A surface rich in lysine and arginine, with a stretch of exposed strand backbone, poses a double problem of recognition. Its charged and polar groups are already well served by water, so a binder must replace the hydrogen bonds it displaces while also fitting around neighbouring tyrosines. Such a site lies on the N-terminal region of replication initiator protein A (RepA) from Thermoactinomycetaceae.

Target sequence: MESKTIHPNDKAEAMASENYEIYKREVIRLVFPRIFRESNEANTKAKLATGAKKVGRLPEIRDVVAFYFYILSYVNGQAYRESGEPNEKYGACFVSYKRITEDLCMTKDRIKYLADVLEANGLIIRSVHYYEGAKRYKLYYPSWSPRVSDDGYLVNPDGEKIIPDQAVYLPRRD

Starting design, a 69-residue minibinder: QGLYNMSAFYFKIPGASSEEEVARAFAELVPDADEFEVEALKDGYFAVYIDADDADSIDQEEFVRRLDQ

Modelled complex:
Amino acid sequence: MESKTIHPNDKAEAMASENYEIYKREVIRLVFPRIFRESNEANTKAKLATGAKKVGRLPEIRDVVAFYFYILSYVNGQAYRESGEPNEKYGACFVSYKRITEDLCMTKDRIKYLADVLEANGLIIRSVHYYEGAKRYKLYYPSWSPRVSDDGYLVNPDGEKIIPDQAVYLPRRD
Amino acid sequence: QGLYNMSAFYFKIPGASSEEEVARAFAELVPDADEFEVEALKDGYFAVYIDADDADSIDQEEFVRRLDQ
């Protein structure tokens, strides 16, 4: 950023601009802390089940936060095109693996792992293959305003908690 | 070193008429690949650009045979 003027970080001014994104505070305050705890617990149990007496270094999970907010920043909020036709990408994030790997400094395999974690927790509602001419790419549909239980689970429209399979937190085996 | 590597495959596909036709057929070979792109070249040749990891199991001869029907 090569701005000659640094604007004040005034919340009212930010809310009047086009350069902000809406997120639910409970995602940071409740959901991710619960994900970190469950990831640590699942990986600890897996290591002890091998007969280990000690638990060494656990896999990192905190970059899931960066990935969630990154895809959230690319959500298409335009319900209709200028032509008046419905926008089929409304609510979707498109960003290529090339862009994600460069911007977040992570591998494609790491991105796929993190996407699985978010989907199992409901922070990605779904992902789909999309075709534009002779090109296939992936759209992510994040949940940007989820309902969150007091213990940090997303709640679906039927009022049920979305409880992830704890295996989602384990390292992938080739 | 890149964190993301693309491979390119080149095919001569008799009977294929468009990039979209080739892309639809290619999608059936790689149902789990999240990204690829097809580009029509001269003389019935096509290029397919796909992540190297997704390319490992592609049977190129079978793909061409399918499209030659």

All structures here, and all outcomes for binding, are computational predictions rather than measurements.

Initially, binder Phe36 and Val38 pair their backbones with target Arg136 and Ala134. The loop before this binder strand meets target Tyr97, while binder Asp51 and Asp54 form salt bridges with target Lys108. Each candidate derives from the baseline, the best design so far, and is compared with it. Mutated residues always belong to the binder.

The first candidate changes valine 38 to tyrosine in the second strand, where the valine backbone bonds to target Ala134. It is far inferior by the score. No reliable binding arrangement emerges, perhaps because the large ring cannot fit while the backbones stay paired.

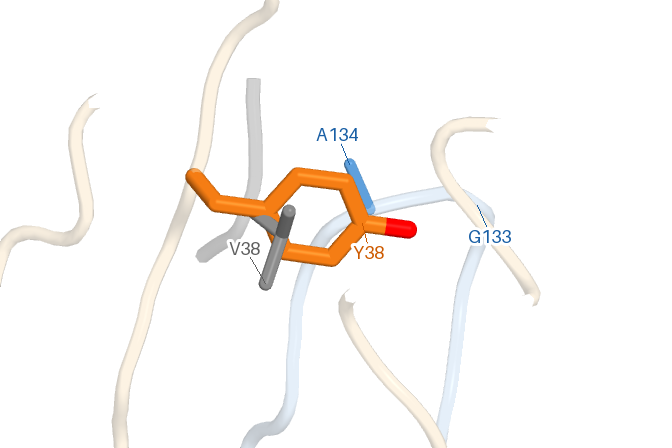
Valine 38 to tyrosine near target Gly133 and Ala134, with the old side chain gray, the new one orange and target residues blue. These views use one predicted model apiece and draw its polar contacts as dashes; the discussion ignores those that don't recur across predictions.

Next come glutamate 19 to lysine, valine 30 to leucine and glutamate 35 to arginine. Glu19, in the first helix, grazes target Ala134. In the following loop, the Val30 backbone bonds to target Arg136, while Glu35 lies against target Ser96 and Tyr97 and bonds to the latter's backbone. A much weaker binder is expected, and its placement is uncertain. Losing the hydrogen-bond acceptor at position 35 is one possible cause among the three changes.

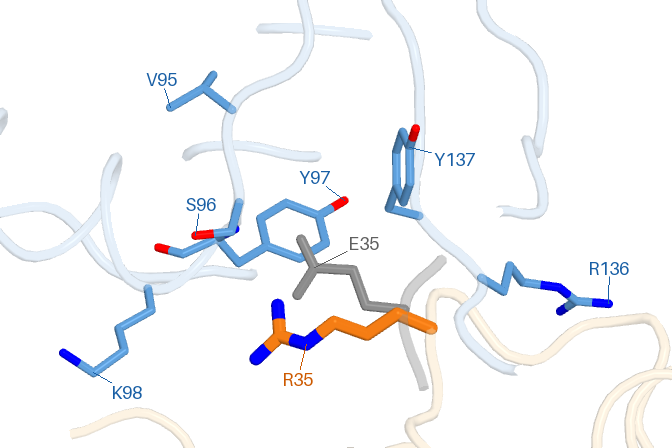
Glutamate 35 to arginine, overlaid on the baseline pose, near target Ser96, Tyr97 and Lys98.

Mutating aspartate 53 to asparagine removes a second-helix charge that sits near the like charge of target Asp109. Predicted binding is essentially unchanged, and the baseline stays. Asn53 finds no lasting partner, and binder Ala27 loses contact with target Tyr131. Any repulsion between the acids apparently costs little.

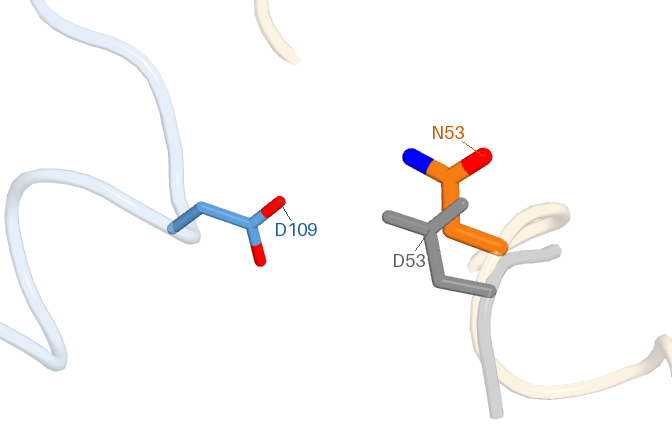
Aspartate 53 to asparagine near target Asp109.

In the first helix, alanine 27 to glycine deletes a methyl group from a residue resting on target Tyr131. This candidate is superior by the score and becomes the baseline. The Gly27 backbone bonds to target Arg136, and binder Phe36 now reaches Tyr131. Removing the methyl may let the helix settle closer, repaying glycine's usual cost to helix stability.

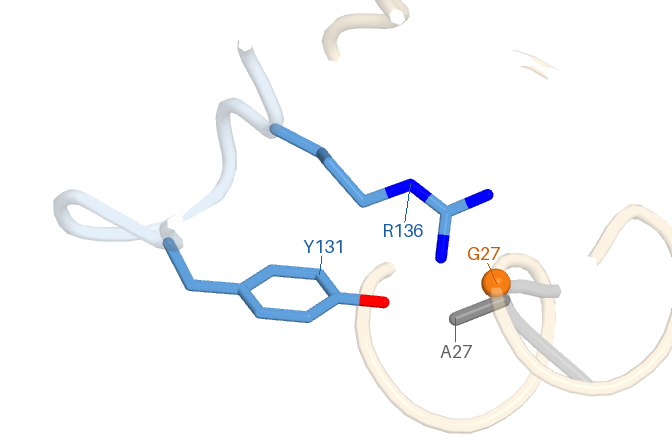
Alanine 27 to glycine beside target Tyr131 and Arg136.

Aspartate 34 to phenylalanine replaces a loop residue that hydrogen-bonds to target Tyr97 and His129 and pairs its charge with target Lys138. The mutation is predicted to destabilize the complex severely, leaving no well-defined pose. A phenyl ring can supply none of these polar interactions and may also crowd the site.

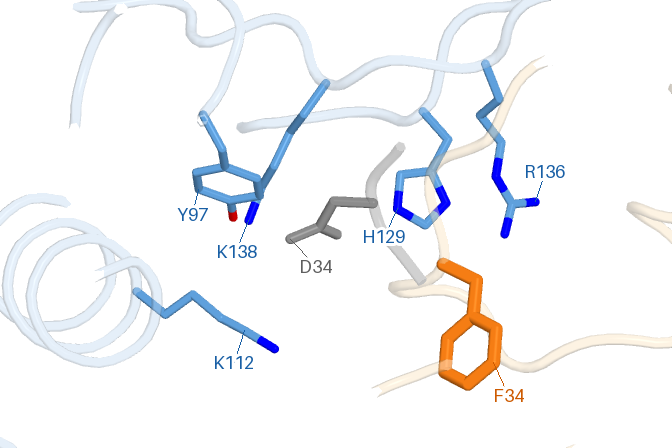
Aspartate 34 to phenylalanine, overlaid on the baseline pose, among target Tyr97, His129 and Lys138.

Glycine 27 to glutamine adds a side chain where the helix backbone bonds to target Arg136. The result is expected to be a far weaker binder, and it cannot be placed with confidence. With glycine ahead of alanine and glutamine well behind, limited room is the likely explanation.

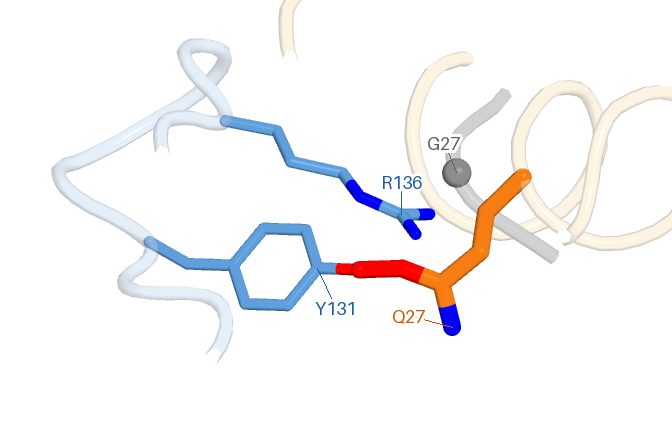
Glycine 27 to glutamine beside target Tyr131 and Arg136.

Aspartate 51 to glutamate lengthens a loop residue that forms a salt bridge with target Lys108. By the score the two designs are about level, so aspartate stays. The bridge survives, although binder Leu3 loses contact with target Thr107. A flexible lysine can presumably accommodate either acid.

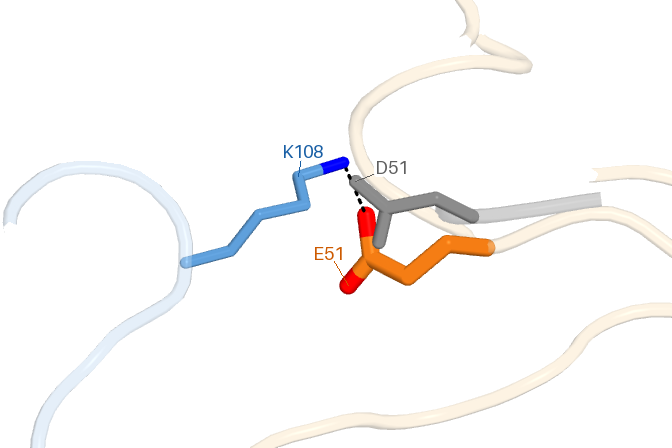
Aspartate 51 to glutamate with target Lys108.

On the second strand, glutamate 37 to glutamine neutralizes a residue lying against target Lys135. Little change in stability is predicted, and the mutation is not kept. Glutamine makes the same contact, which suggests that packing matters more here than charge.

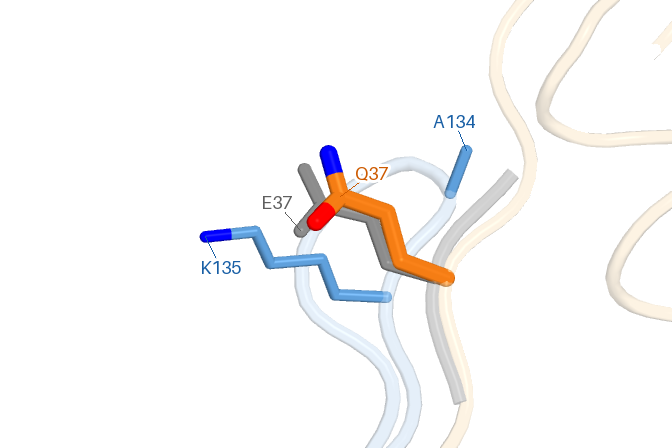
Glutamate 37 to glutamine beside target Ala134 and Lys135.

Another candidate combines glutamate 20 to glutamine, glycine 27 to glutamine and phenylalanine 36 to glutamate. From the first helix, Glu20 touches target Gly133 and Gly27 bonds to target Arg136. Phe36 pairs with the Arg136 backbone and rests against both that residue and target Tyr131. The combination is greatly inferior by the score, with no dependable pose. Gln27 was damaging alone, so little can be inferred about the other two.

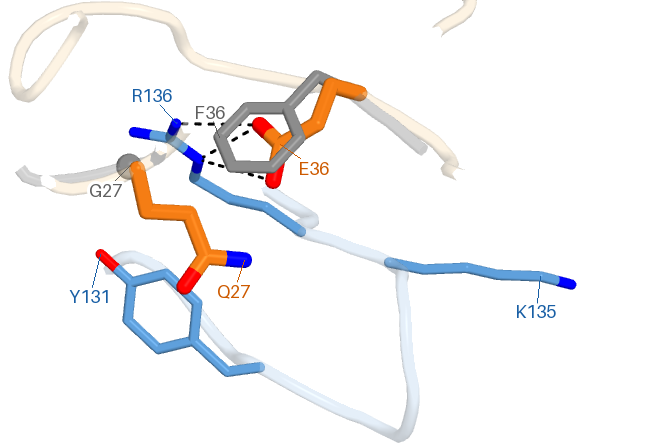
Phenylalanine 36 to glutamate and glycine 27 to glutamine near target Tyr131, Lys135 and Arg136.

Tyrosine 4 to aspartate is tried with alanine 23 to leucine and arginine 24 to leucine. Tyr4, in the N-terminal loop, nestles among target Tyr97, Lys98, Thr101 and Lys108, while the two helix residues touch target Ala134 and Tyr131, respectively. Strong destabilization of the complex is predicted. Both leucines contact Tyr131, and Leu23 also meets target Ala134 and Lys135, but Asp4 has no steady partner and binder Leu3 loses target Thr101, Met106 and Thr107. Loss of the aromatic ring plausibly releases the loop, though the leucines may contribute.

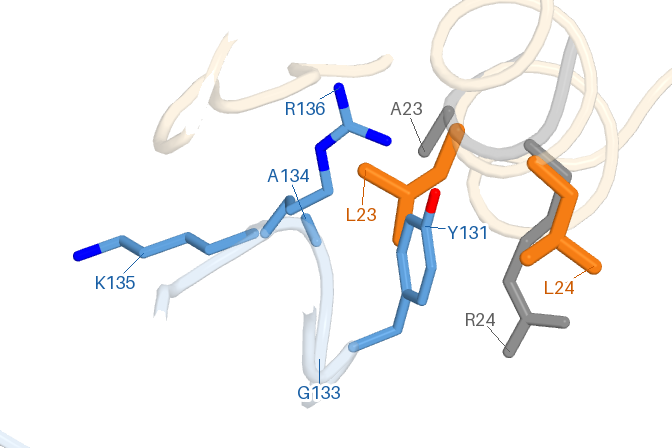
Alanine 23 to leucine and arginine 24 to leucine near target Tyr131, Ala134 and Lys135.

Alanine 23 to arginine, aspartate 34 to methionine and aspartate 51 to proline alter three sites at once: the contact with target Ala134, the polar network around target His129, and a bridge to target Lys108. This candidate is expected to be a much weaker binder. No convincing complex forms in the model, possibly because two acids are removed and a positive charge is added opposite a basic surface.

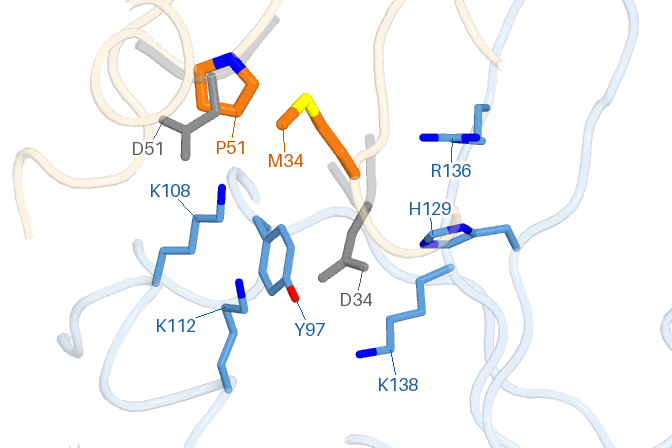
Aspartate 34 to methionine and aspartate 51 to proline, overlaid on the baseline pose, near target Lys108, His129 and Lys138.

The next set is glutamate 19 to arginine, aspartate 34 to asparagine and phenylalanine 36 to leucine. On the target, the original residues engage Ala134, the trio of Tyr97, His129 and Lys138, and the pair Tyr131 and Arg136, respectively. By the score it is far inferior, and its position is unresolved. Asparagine resembles aspartate in shape but cannot form a salt bridge, a plausible cause that is not separated from the other changes.

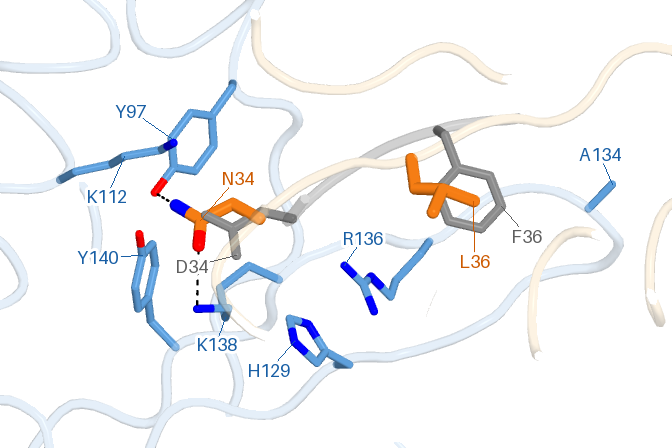
Aspartate 34 to asparagine and phenylalanine 36 to leucine near target Tyr97, Arg136 and Lys138.

Glutamate 35 to leucine alters the loop residue that lies against target Ser96, Tyr97 and Tyr137 and bonds to the Tyr97 backbone. This single mutation is predicted to destabilize the complex greatly. Leucine keeps only Tyr137. The backbone of binder Asp32 gains a bond to target Lys112, but binder Tyr4 loses Tyr97 and binder Leu3 loses target Met106 and Thr107. The glutamate's hydrogen bond therefore seems to help position the N-terminal loop too.

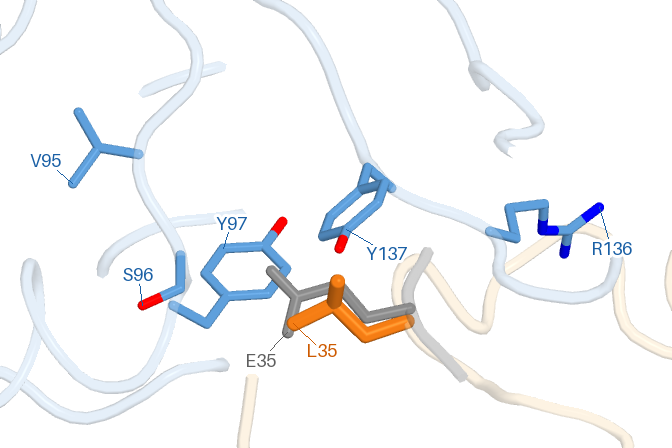
Glutamate 35 to leucine among target Ser96, Tyr97 and Tyr137.

Glutamate 19 to tryptophan accompanies proline 31 to serine and aspartate 34 to serine. Glu19 touches target Ala134, the loop proline brushes target His129 and Arg136, and Asp34 holds its polar network. Much weaker binding is expected, and no trustworthy pose results. Serine is probably too short, as well as uncharged, to replace the aspartate, and losing proline may loosen the loop.

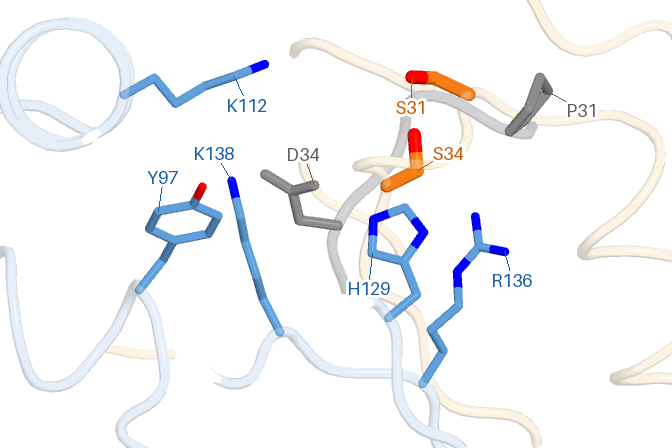
Aspartate 34 to serine and proline 31 to serine, overlaid on the baseline pose, near target His129, Arg136 and Lys138.

A further candidate joins glutamate 19 to alanine, isoleucine 50 to valine and aspartate 53 to serine. Glu19 rests on target Ala134, whereas neither Ile50, in the third strand, nor Asp53 has a steady target contact in this baseline. The candidate is expected to be a stronger binder, and all three mutations are carried forward. Ser53 hydrogen-bonds to target Lys108, Ala19 only skims Ala134, and Val50 makes no lasting contact. Binder Pro31 gains a backbone bond to target Arg136, and binder Asp34 a salt bridge to target Lys112. Meanwhile binder Leu3 loses target Met106 and Thr107, and binder Phe36 loses target Tyr131. The added polar contacts may outweigh the lost packing, but no single mutation can be credited.

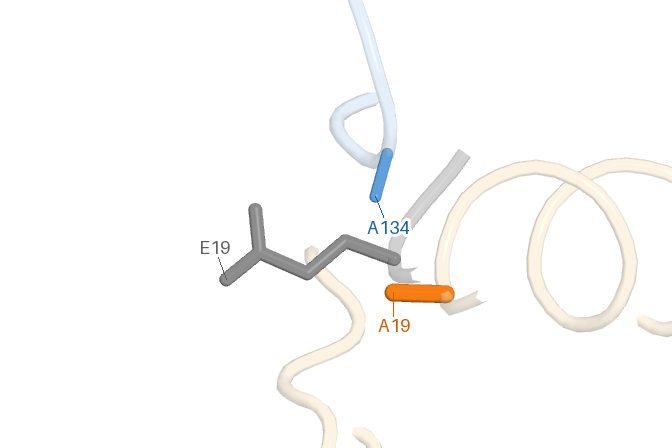
Glutamate 19 to alanine beside target Ala134.

On this baseline come alanine 19 to tyrosine, arginine 24 to histidine and aspartate 34 to asparagine. Ala19 lies at the edge of target Ala134, Arg24 contacts target Tyr131 and bonds to the backbone of target Gly133, and Asp34 bridges target Lys112 and Lys138. The set is predicted to destabilize the complex sharply, and the binder finds no clear orientation. Every candidate lacking Asp34 has fared similarly, which points to the lost carboxylate, although only phenylalanine was tested there alone.

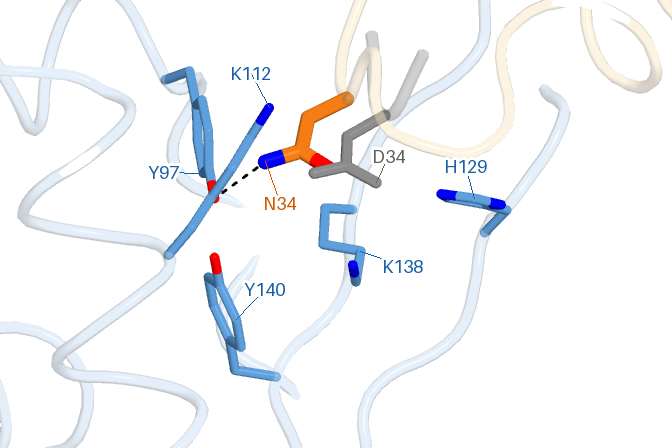
Aspartate 34 to asparagine among target Tyr97, Lys112, His129 and Lys138.

Arginine 24 to glutamine changes only the helix residue touching target Tyr131 and the backbone of target Gly133. The candidate is comparable by the score, and arginine is retained. Glutamine keeps the tyrosine contact without the hydrogen bond, suggesting that this bond adds little.

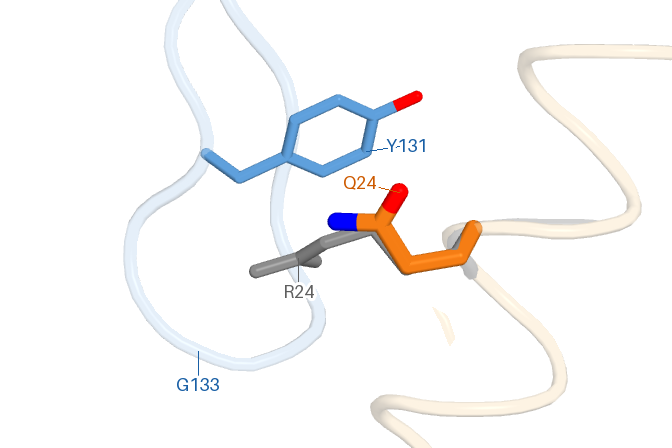
Arginine 24 to glutamine beside target Tyr131 and Gly133.

The best design overall carries glutamate 19 to alanine, alanine 27 to glycine, isoleucine 50 to valine and aspartate 53 to serine. It is far superior to the start by the score, and its interface is modelled with confidence.

Final sequence: QGLYNMSAFYFKIPGASSAEEVARAFGELVPDADEFEVEALKDGYFAVYVDASDADSIDQEEFVRRLDQ

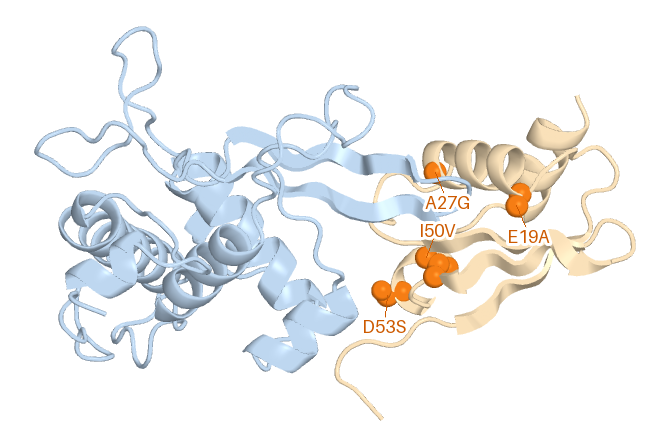
The final complex, with the target pale blue, the binder pale orange and side chains that differ from the start as orange spheres.

For this target, the predictions favor a binder that pairs a strand with the exposed backbone and precedes it with an acidic loop. Binder Asp34 serves target Tyr97, His129, Lys112 and Lys138 at once, while binder Glu35 bonds to the Tyr97 backbone. Also favored in the binder are a compact valine at 38, glycine at 27 and, on less direct evidence, aromatic residues at 4 and 36. Around target Lys108, the preferred design places acids at 51 and 54 and a serine at 53. Binder position 51 accepts either acid, and positions 24 and 37 tolerate glutamine. The predictions argue against added bulk at 27 or 38, and against giving up either carboxylate at 34 and 35.